Q: The target is an AsnC family protein from Streptomyces, with the sequence: MSSNGGPDDSGEEGPHPELCDFCGAVIPGGTVEWLALVRDSSAIHAVDPRLNGKRMLVGCSREHLARLVEQYKCRPFVAAELWAGKIMRALQRHPEGISEEDLAAETGLSAEQVQRAVMWHNIEARRWLEQYGQNEDDGHDGSQ

The starting nanobody, numbered sequentially along its chain, is: EVQLVESGGGLVQAGGSLRLSCVASGITISGRNMAWYRQPPGNERDWVATITEYGTIYADSVKGRFTVSRDNAKNTLYLQMNSLEPEDTATYYCWDRDDDIWGQGTLVTVSS

A model of the two together, with the target as the first chain:
């Protein structure tokens, strides 16, 4: 016996609780929340590519949202970081490899942008290695 | 000292196949950005393919015919070349983009 018309589960759920991105407080579902869309070169959207390079901020108050927006305005936007994220996502979808022409079409990047993005990725990998070599488990944070 | 040594070049008929090897020493190739280039006689070096941690990007002229792979246990990068054409005749070079190190090259000649 199946009651397919379960009265309290319609598949389009009501608002779920969110966390304030500034203070971490729970924003109860169904209450007013403060939203802003800001530029963020590290953000790659899984479904809608028009949102690549953008981040949705959630605040529990107008003041907390304003503080978040100001924080993001102070962060540098690095075009090569965004390009690298687009390429990485595309390469994951093509385990057999992809031509430069097809990669450009899929990501919307020029050949020059692709080359710069690959270089950005190499630099970040080297910075990680340098940090590990310099931060050998001895600092004020105690346990790393 | 970092060294890259290519091998596997030779004479092959058009339509044939050949596999090139690039053996690395002094570095571990796993996860590194590496590439294959080729220099046709009397011409500049042309990019062939780049392999990254996340995947491989091919020049349009070789996509579907050439495949790059690596064997981390042997510290070796491979270039499998299928459906070879006379225009593929060149000296093939392995390049470690991260350290800007080139191999000495291996000659591939494709006869008609």
């Amino acid at each position: 016996m199946s009651s397919n018309g379960g009265p309290d589960d319609s598949g389009e759920e009501g608002p779920h609780p969110e966390l304030c991105d500034f203070c971490g407080a729970v924003i109860p579902g169904g209450t007013v929340e403060w939203l802003a869309l800001v530029r963020d070169s590290s953000a790659i959207h899984a479904v809608d590519p028009r949102l690549n390079g953008k981040r949705m901020l959630v605040g529990c108050s107008r003041e907390h949202l304003a503080r978040l927006v100001e924080q993001y305005k102070c962060r540098p936007f690095v075009a090569a970081e965004l390009w690298a994220g687009k390429i990485m996502r595309a390469l994951q979808r093509h385990p057999e490899g992809i031509s430069e022409e097809d990669l450009a079409a899929e990501t919307g990047l020029s050949a020059e942008q692709v080359q710069r993005a690959v270089m950005w990725h190499n630099i970040e990998a080297r910075r990680w290695l340098e940090q590990y070599g310099q931060n050998e488990d001895d600092g004020h944070d105690g346990s790393q | 000292e970092v060294q890259l040594v290519e091998s596997g070049g030779g004479l092959v008929q058009a339509g044939g196949s050949l596999r090139l090897s690039c053996v690395a020493s002094g570095i571990t190739i796993s996860g590194r950005n590496m590439a294959w280039y080729r220099q046709p006689p009397g011409n500049e070096r042309d990019w062939v393919a780049t392999i990254t941690e996340y995947g491989t990007i091919y020049a349009d002229s070789v996509k579907g015919r050439f495949t790059v792979s690596r064997d981390n246990a042997k510290n070796t990068l491979y270039l499998q070349m299928n459906s070879l054409e006379p225009e593929d005749t060149a000296t093939y070079y392995c390049w470690d983009r991260d350290d800007d190190i080139w191999g000495q090259g291996t000659l591939v000649t494709v006869s008609s």

A: All structures and affinity changes here are computational predictions, not experimental observations.

Q: The first round tries D98Y in the binder's CDR3. What happens?

A: Affinity is expected to stay about the same. Aspartate hydrogen-bonds to the target's N122 and makes a backbone hydrogen bond with R126. Tyrosine gives up the N122 bond, keeps the other and rests against R126, apparently an even trade.

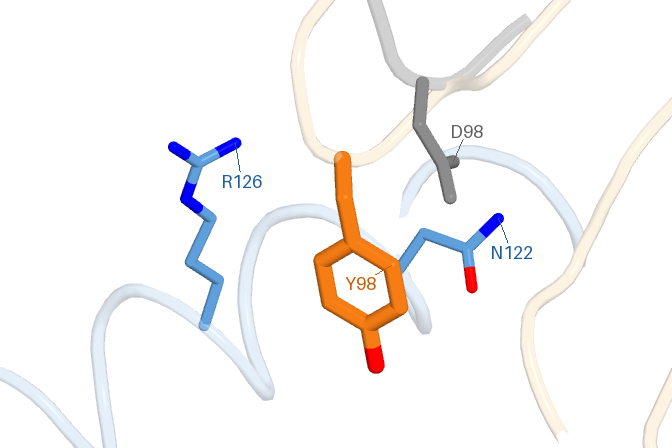
D98Y beside target N122 and R126, with the old side chain gray, the new one orange and target residues blue. Only one of the repeated predictions is pictured each time, with dashes for its possible hydrogen bonds; some don't hold up in repeat predictions, and the text doesn't count them.

Q: What about Y54R, in CDR2?

A: It is expected to reduce affinity. The tyrosine ring lies against the target's M88 and L91, nonpolar helix residues that probably make poor partners for a charged arginine. The variant has no reliable pose, so its contacts are unknown.

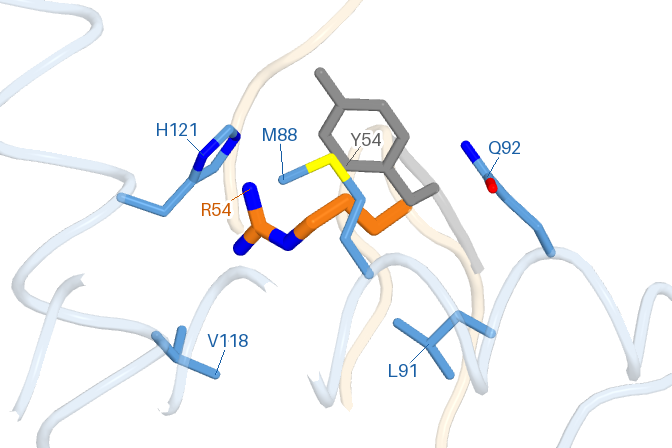
Y54R overlaid on the earlier pose, with target M88, L91, Q92, V118 and H121.

Q: And I57F, in the same loop?

A: This too is expected to reduce affinity. Isoleucine nestles against target L91, E100 and L103. Phenylalanine is also hydrophobic, but its larger, flat ring may not fit there, though the pose is too uncertain to tell.

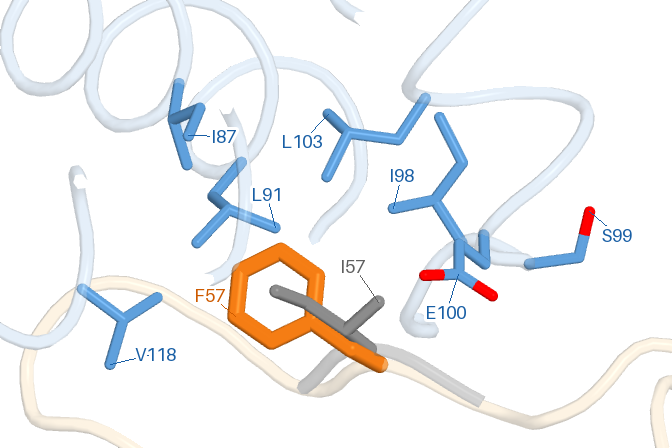
I57F overlaid on the earlier pose, with target residues including L91, E100 and L103.

Q: How does D98P fare?

A: Predicted affinity is essentially unchanged. Proline loses aspartate's hydrogen bonds to target N122 and R126 and only grazes R126. Together with the tyrosine result, this suggests those bonds contribute little.

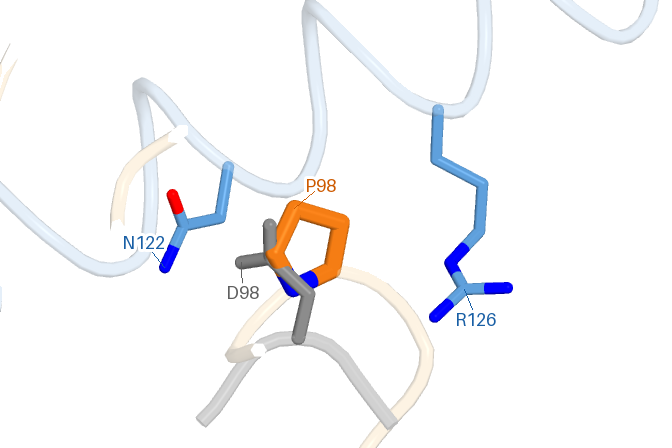
D98P with target N122 and R126.

Q: Next door, what does D99R do?

A: No real change in affinity is expected. Aspartate only brushes the target's R126, and arginine finds no lasting partner. Reversing the charge probably matters little with so slight a contact, and the starting design remains the incumbent.

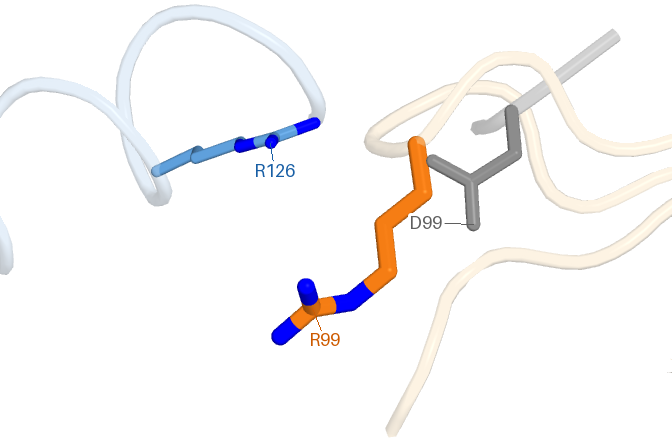
D99R with target R126.

Q: What comes of pairing T28P and N33W in CDR1?

A: The pair is expected to enhance affinity greatly and becomes the incumbent. Threonine had no stable contact, whereas proline meets target L129. Asparagine touched and hydrogen-bonded to N122, while tryptophan spreads across the target's A84, I87, V118 and H121, hydrogen-bonds to H121 and makes a backbone hydrogen bond with N122. The binder's G31 also gains a backbone bond with H121.

Covering nonpolar helix surface with a large ring plausibly outweighs the costs: binder I57 leaves target E100, and binder D60 comes near that residue's like charge. This round alone cannot divide the credit between the substitutions.

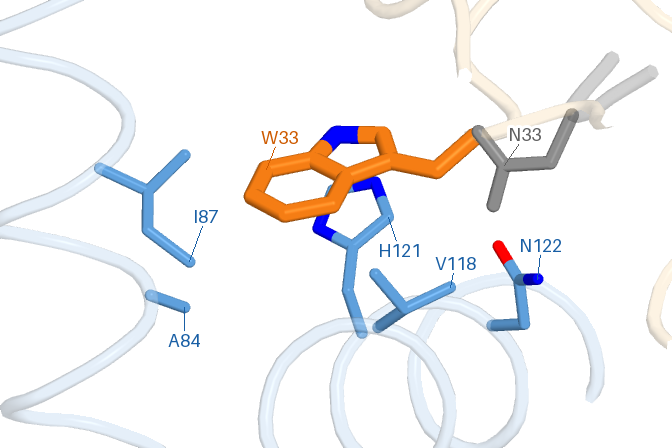
N33W with target A84, I87, V118, H121 and N122.

Q: On that incumbent, what about P28F with Y58L in CDR2?

A: Together they are expected to reduce affinity sharply. Proline lay against target L129, and Y58 formed backbone-to-backbone hydrogen bonds with target I98 and E100. No dependable pose emerges. Leucine can in principle make the same backbone bonds, so losing proline's rigidity may be the problem, but neither substitution is isolated here.

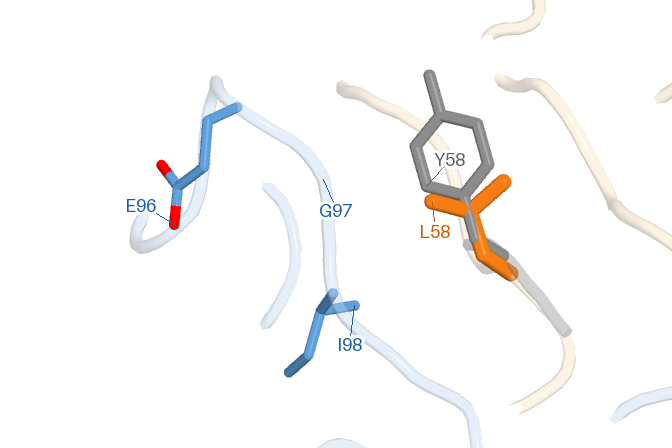
Y58L with target E96, G97 and I98.

Q: And R32G in CDR1 with D99E in CDR3?

A: A large reduction in affinity is expected. R32 skimmed target N122, A125 and R126, and in this incumbent D99 forms a salt bridge with R126. Neither replacement holds a contact. Binder W33 also loses A84 and I87, and G31 loses its bond with H121. A flexible glycine may unsettle the neighboring tryptophan, although D99E could share the blame.

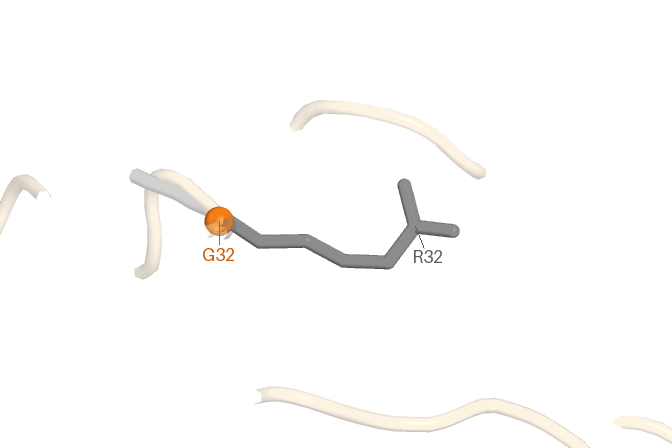
R32G, with the old binder overlaid on the new pose and no target residue near enough to draw.

Q: What does T56I do in CDR2?

A: It is expected to reduce affinity. Threonine and isoleucine make the same backbone-to-backbone hydrogen bond with target I98, so the contacts do not explain the loss.

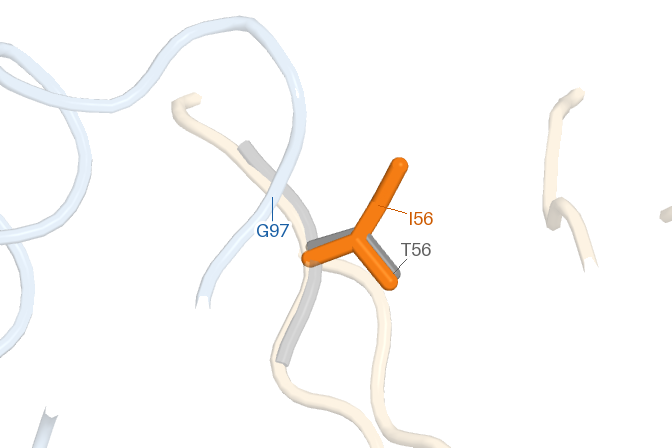
T56I with target G97.

Q: Suppose Y54R is combined with I57L?

A: That is expected to reduce affinity substantially. Y54 covered target M88, L91 and Q92, and I57 sat against L91 and L103. The variant cannot be placed with confidence. Both substitutions disturb residues around L91, but Y54R was already unfavorable alone, so leucine's own effect is unclear.

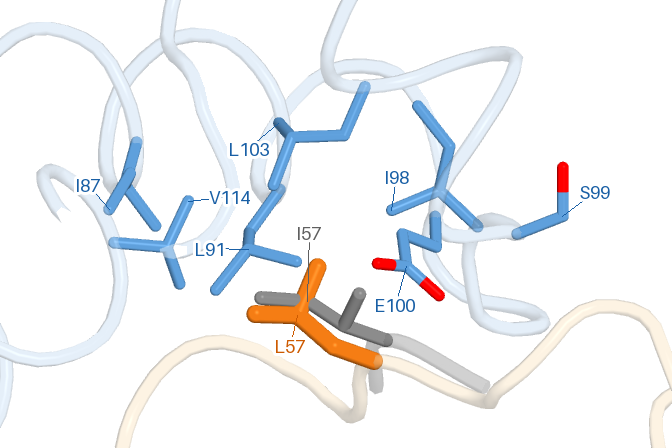
I57L with target residues including I87, L91, L103 and V114.

Q: What about Y54L with T56I?

A: The combination is expected to reduce affinity. Leucine keeps tyrosine's contacts with target M88 and Q92 but loses L91, while I56 retains the backbone bond with I98. The binder shifts: W33 trades I87 for M88, and both W33 and G31 lose their hydrogen bonds with H121. New contacts, including a salt bridge from binder K63 to target D102, do not appear to compensate. Since T56I is unfavorable alone, leucine cannot be assigned the loss.

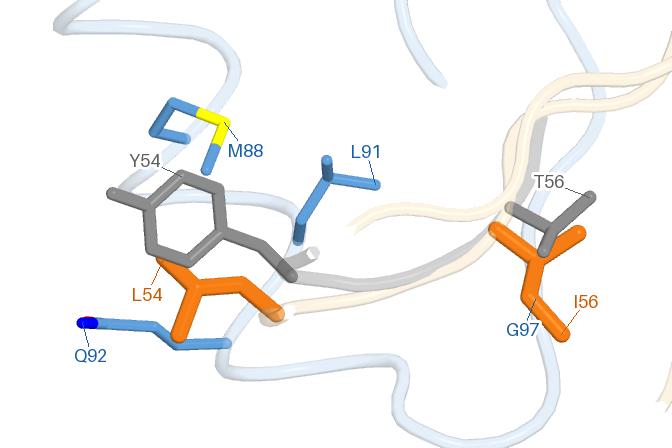
Y54L and T56I with target M88, L91, Q92 and G97.

Q: And Y54R by itself, on the present incumbent?

A: Here it is expected to reduce affinity greatly. Arginine still reaches target M88 and L91 but loses Q92, and binder I57 comes away from L91. Binder W33 and E53 pick up M88, yet the design fares much worse. Arginine's flexible, charged side chain probably covers this nonpolar patch less well than a ring.

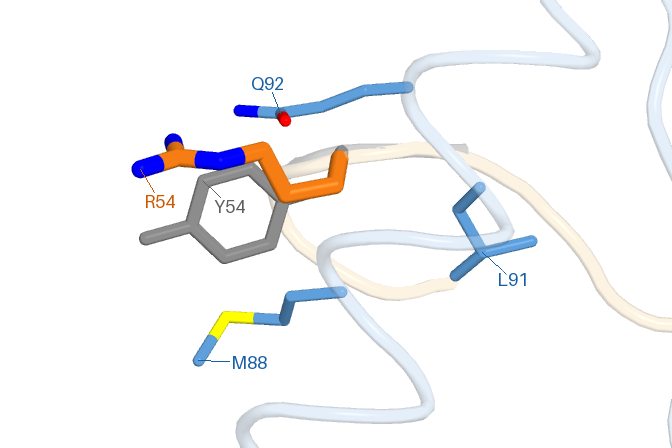
Y54R with target M88, L91 and Q92.

Q: How do Y54F and Y58K fare together?

A: Affinity is expected to fall steeply. Y54 lay on target M88, L91 and Q92, and Y58 paired its backbone with I98 and E100. Phenylalanine removes only a hydroxyl, while lysine replaces a ring with a positive charge. Without a trustworthy pose or either substitution alone, the cause stays open.

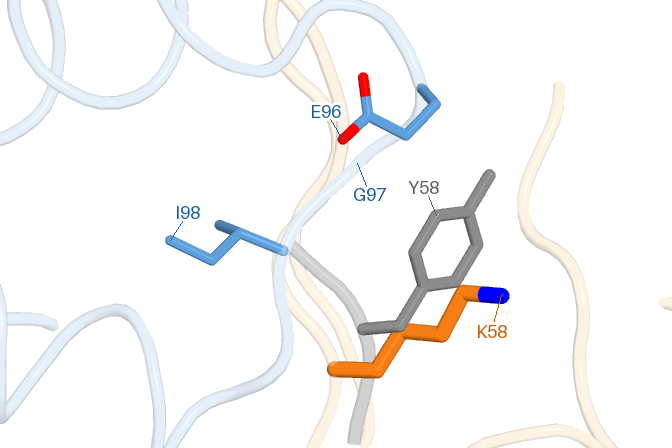
Y58K with target E96, G97 and I98.

Q: Back in CDR1, what does W33Q do?

A: It is expected to reduce affinity markedly. Tryptophan's contacts with target A84, I87, V118, H121 and N122 give way to a hydrogen bond with the backbone of V118. The binder moves, and its G31 loses H121, T52 loses L91 and K63 loses I98. A smaller polar side chain seems unable to anchor this region.

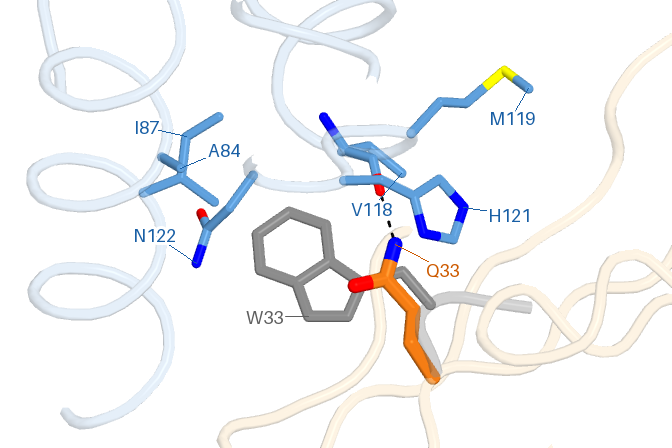
W33Q with target A84, I87, V118, M119, H121 and N122.

Q: And W33L?

A: Leucine is expected to reduce affinity too, though less severely than glutamine. Of tryptophan's target partners it keeps only V118. The binder also loses the contacts of G31 with H121, T52 with L91 and D99 with R126. Hydrophobicity seems to help, but leucine lacks the indole ring's reach and its hydrogen-bond donor.

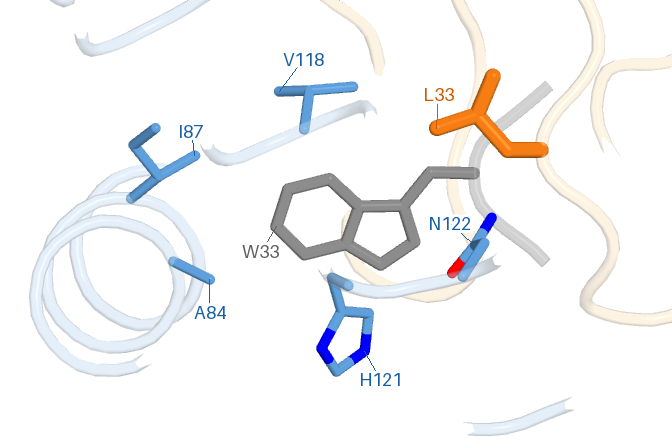
W33L with target A84, I87, V118, H121 and N122.

Q: What happens with R97G in CDR3?

A: It is expected to enhance affinity, and it joins T28P and N33W in the incumbent. Arginine barely reached target Q115, and glycine lies lightly against V118, M119, N122 and I123. The gains appear elsewhere: binder W33 adds target A117, W47 adds A111 and T50 adds V114. Removing a bulky side chain probably lets the binder settle closer to this helix. The salt bridge from D99 to R126 disappears, so it seems dispensable.

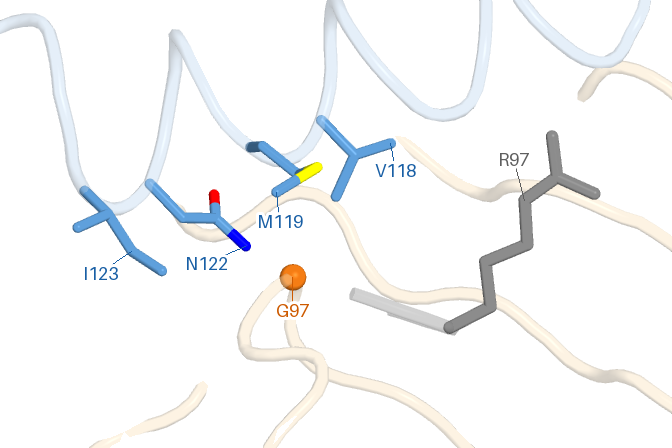
R97G, with the old binder overlaid on the new pose, beside target V118, M119, N122 and I123.

Q: What does W33N, restoring the original residue, do now?

A: A large drop in affinity is expected. Asparagine touches and hydrogen-bonds to target H121 but gives up A84, I87, A117, V118 and the backbone bond with N122. The pose shifts, and binder G31, R32 and W47 lose contacts. With P28 still present, this isolates tryptophan's value and suggests that bonding to H121 is not enough without the nonpolar coverage.

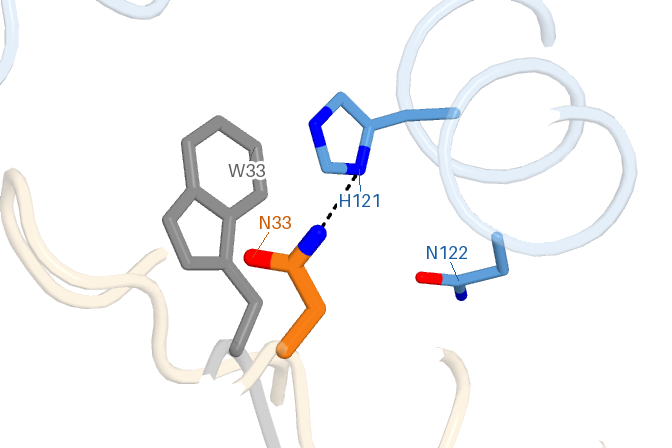
W33N, with the old binder overlaid on the new pose, beside target H121 and N122.

Q: And Y58L alone?

A: Affinity is expected to remain about level, so the incumbent stays. Leucine preserves the backbone bonds with target I98 and E100, although binder I57 loses I87 and K63 loses I98. The backbone seems to matter more than the ring here. This points toward P28F as the trouble in the earlier pair, though that round lacked R97G.

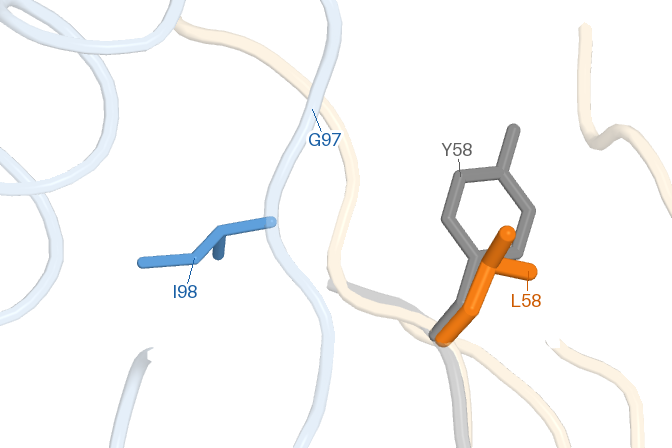
Y58L with target G97 and I98.

Q: Which design is best overall?

A: The one carrying T28P, N33W and R97G. It is expected to enhance affinity greatly over the start, with moderate confidence in its modelled interface. Its sequence is: EVQLVESGGGLVQAGGSLRLSCVASGIPISGRWMAWYRQPPGNERDWVATITEYGTIYADSVKGRFTVSRDNAKNTLYLQMNSLEPEDTATYYCWDGDDDIWGQGTLVTVSS

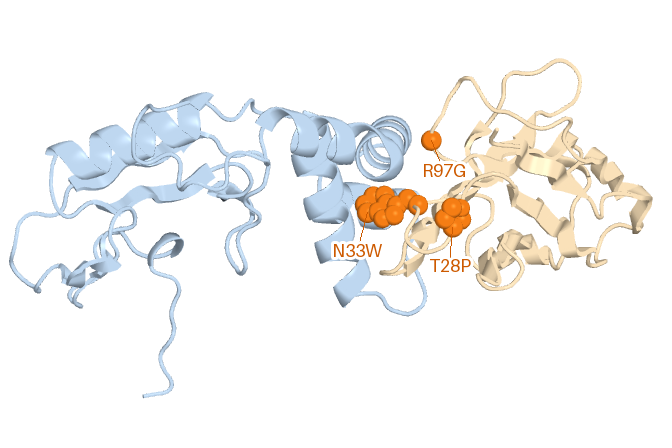
The final complex, with the target pale blue, the binder pale orange and the side chains changed from the start as orange spheres.

Q: What does this target want from a binder?

A: The predictions favor broad, close coverage of its nonpolar helix surfaces. The clearest need is tryptophan at binder position 33, spanning target A84, I87, A117 and V118 and hydrogen-bonding to H121. In CDR2, they favor tyrosine at 54 against M88 and L91, and isoleucine at 57 among I87, L91, I98, L103 and V114. Binder positions 56 and 58 pair their backbones with the target around I98 and E100, with threonine preferred at 56 and either tyrosine or leucine acceptable at 58. Glycine at 97 appears to allow a closer approach. Proline at 28 and arginine at 32 are reasonable to keep, though neither is tested alone.

The predictions disfavor glutamine, asparagine or leucine at 33, arginine at 54 or 97, isoleucine at 56 and phenylalanine at 57. Substitutions at 98 and 99, near target R126, offer no predicted gain.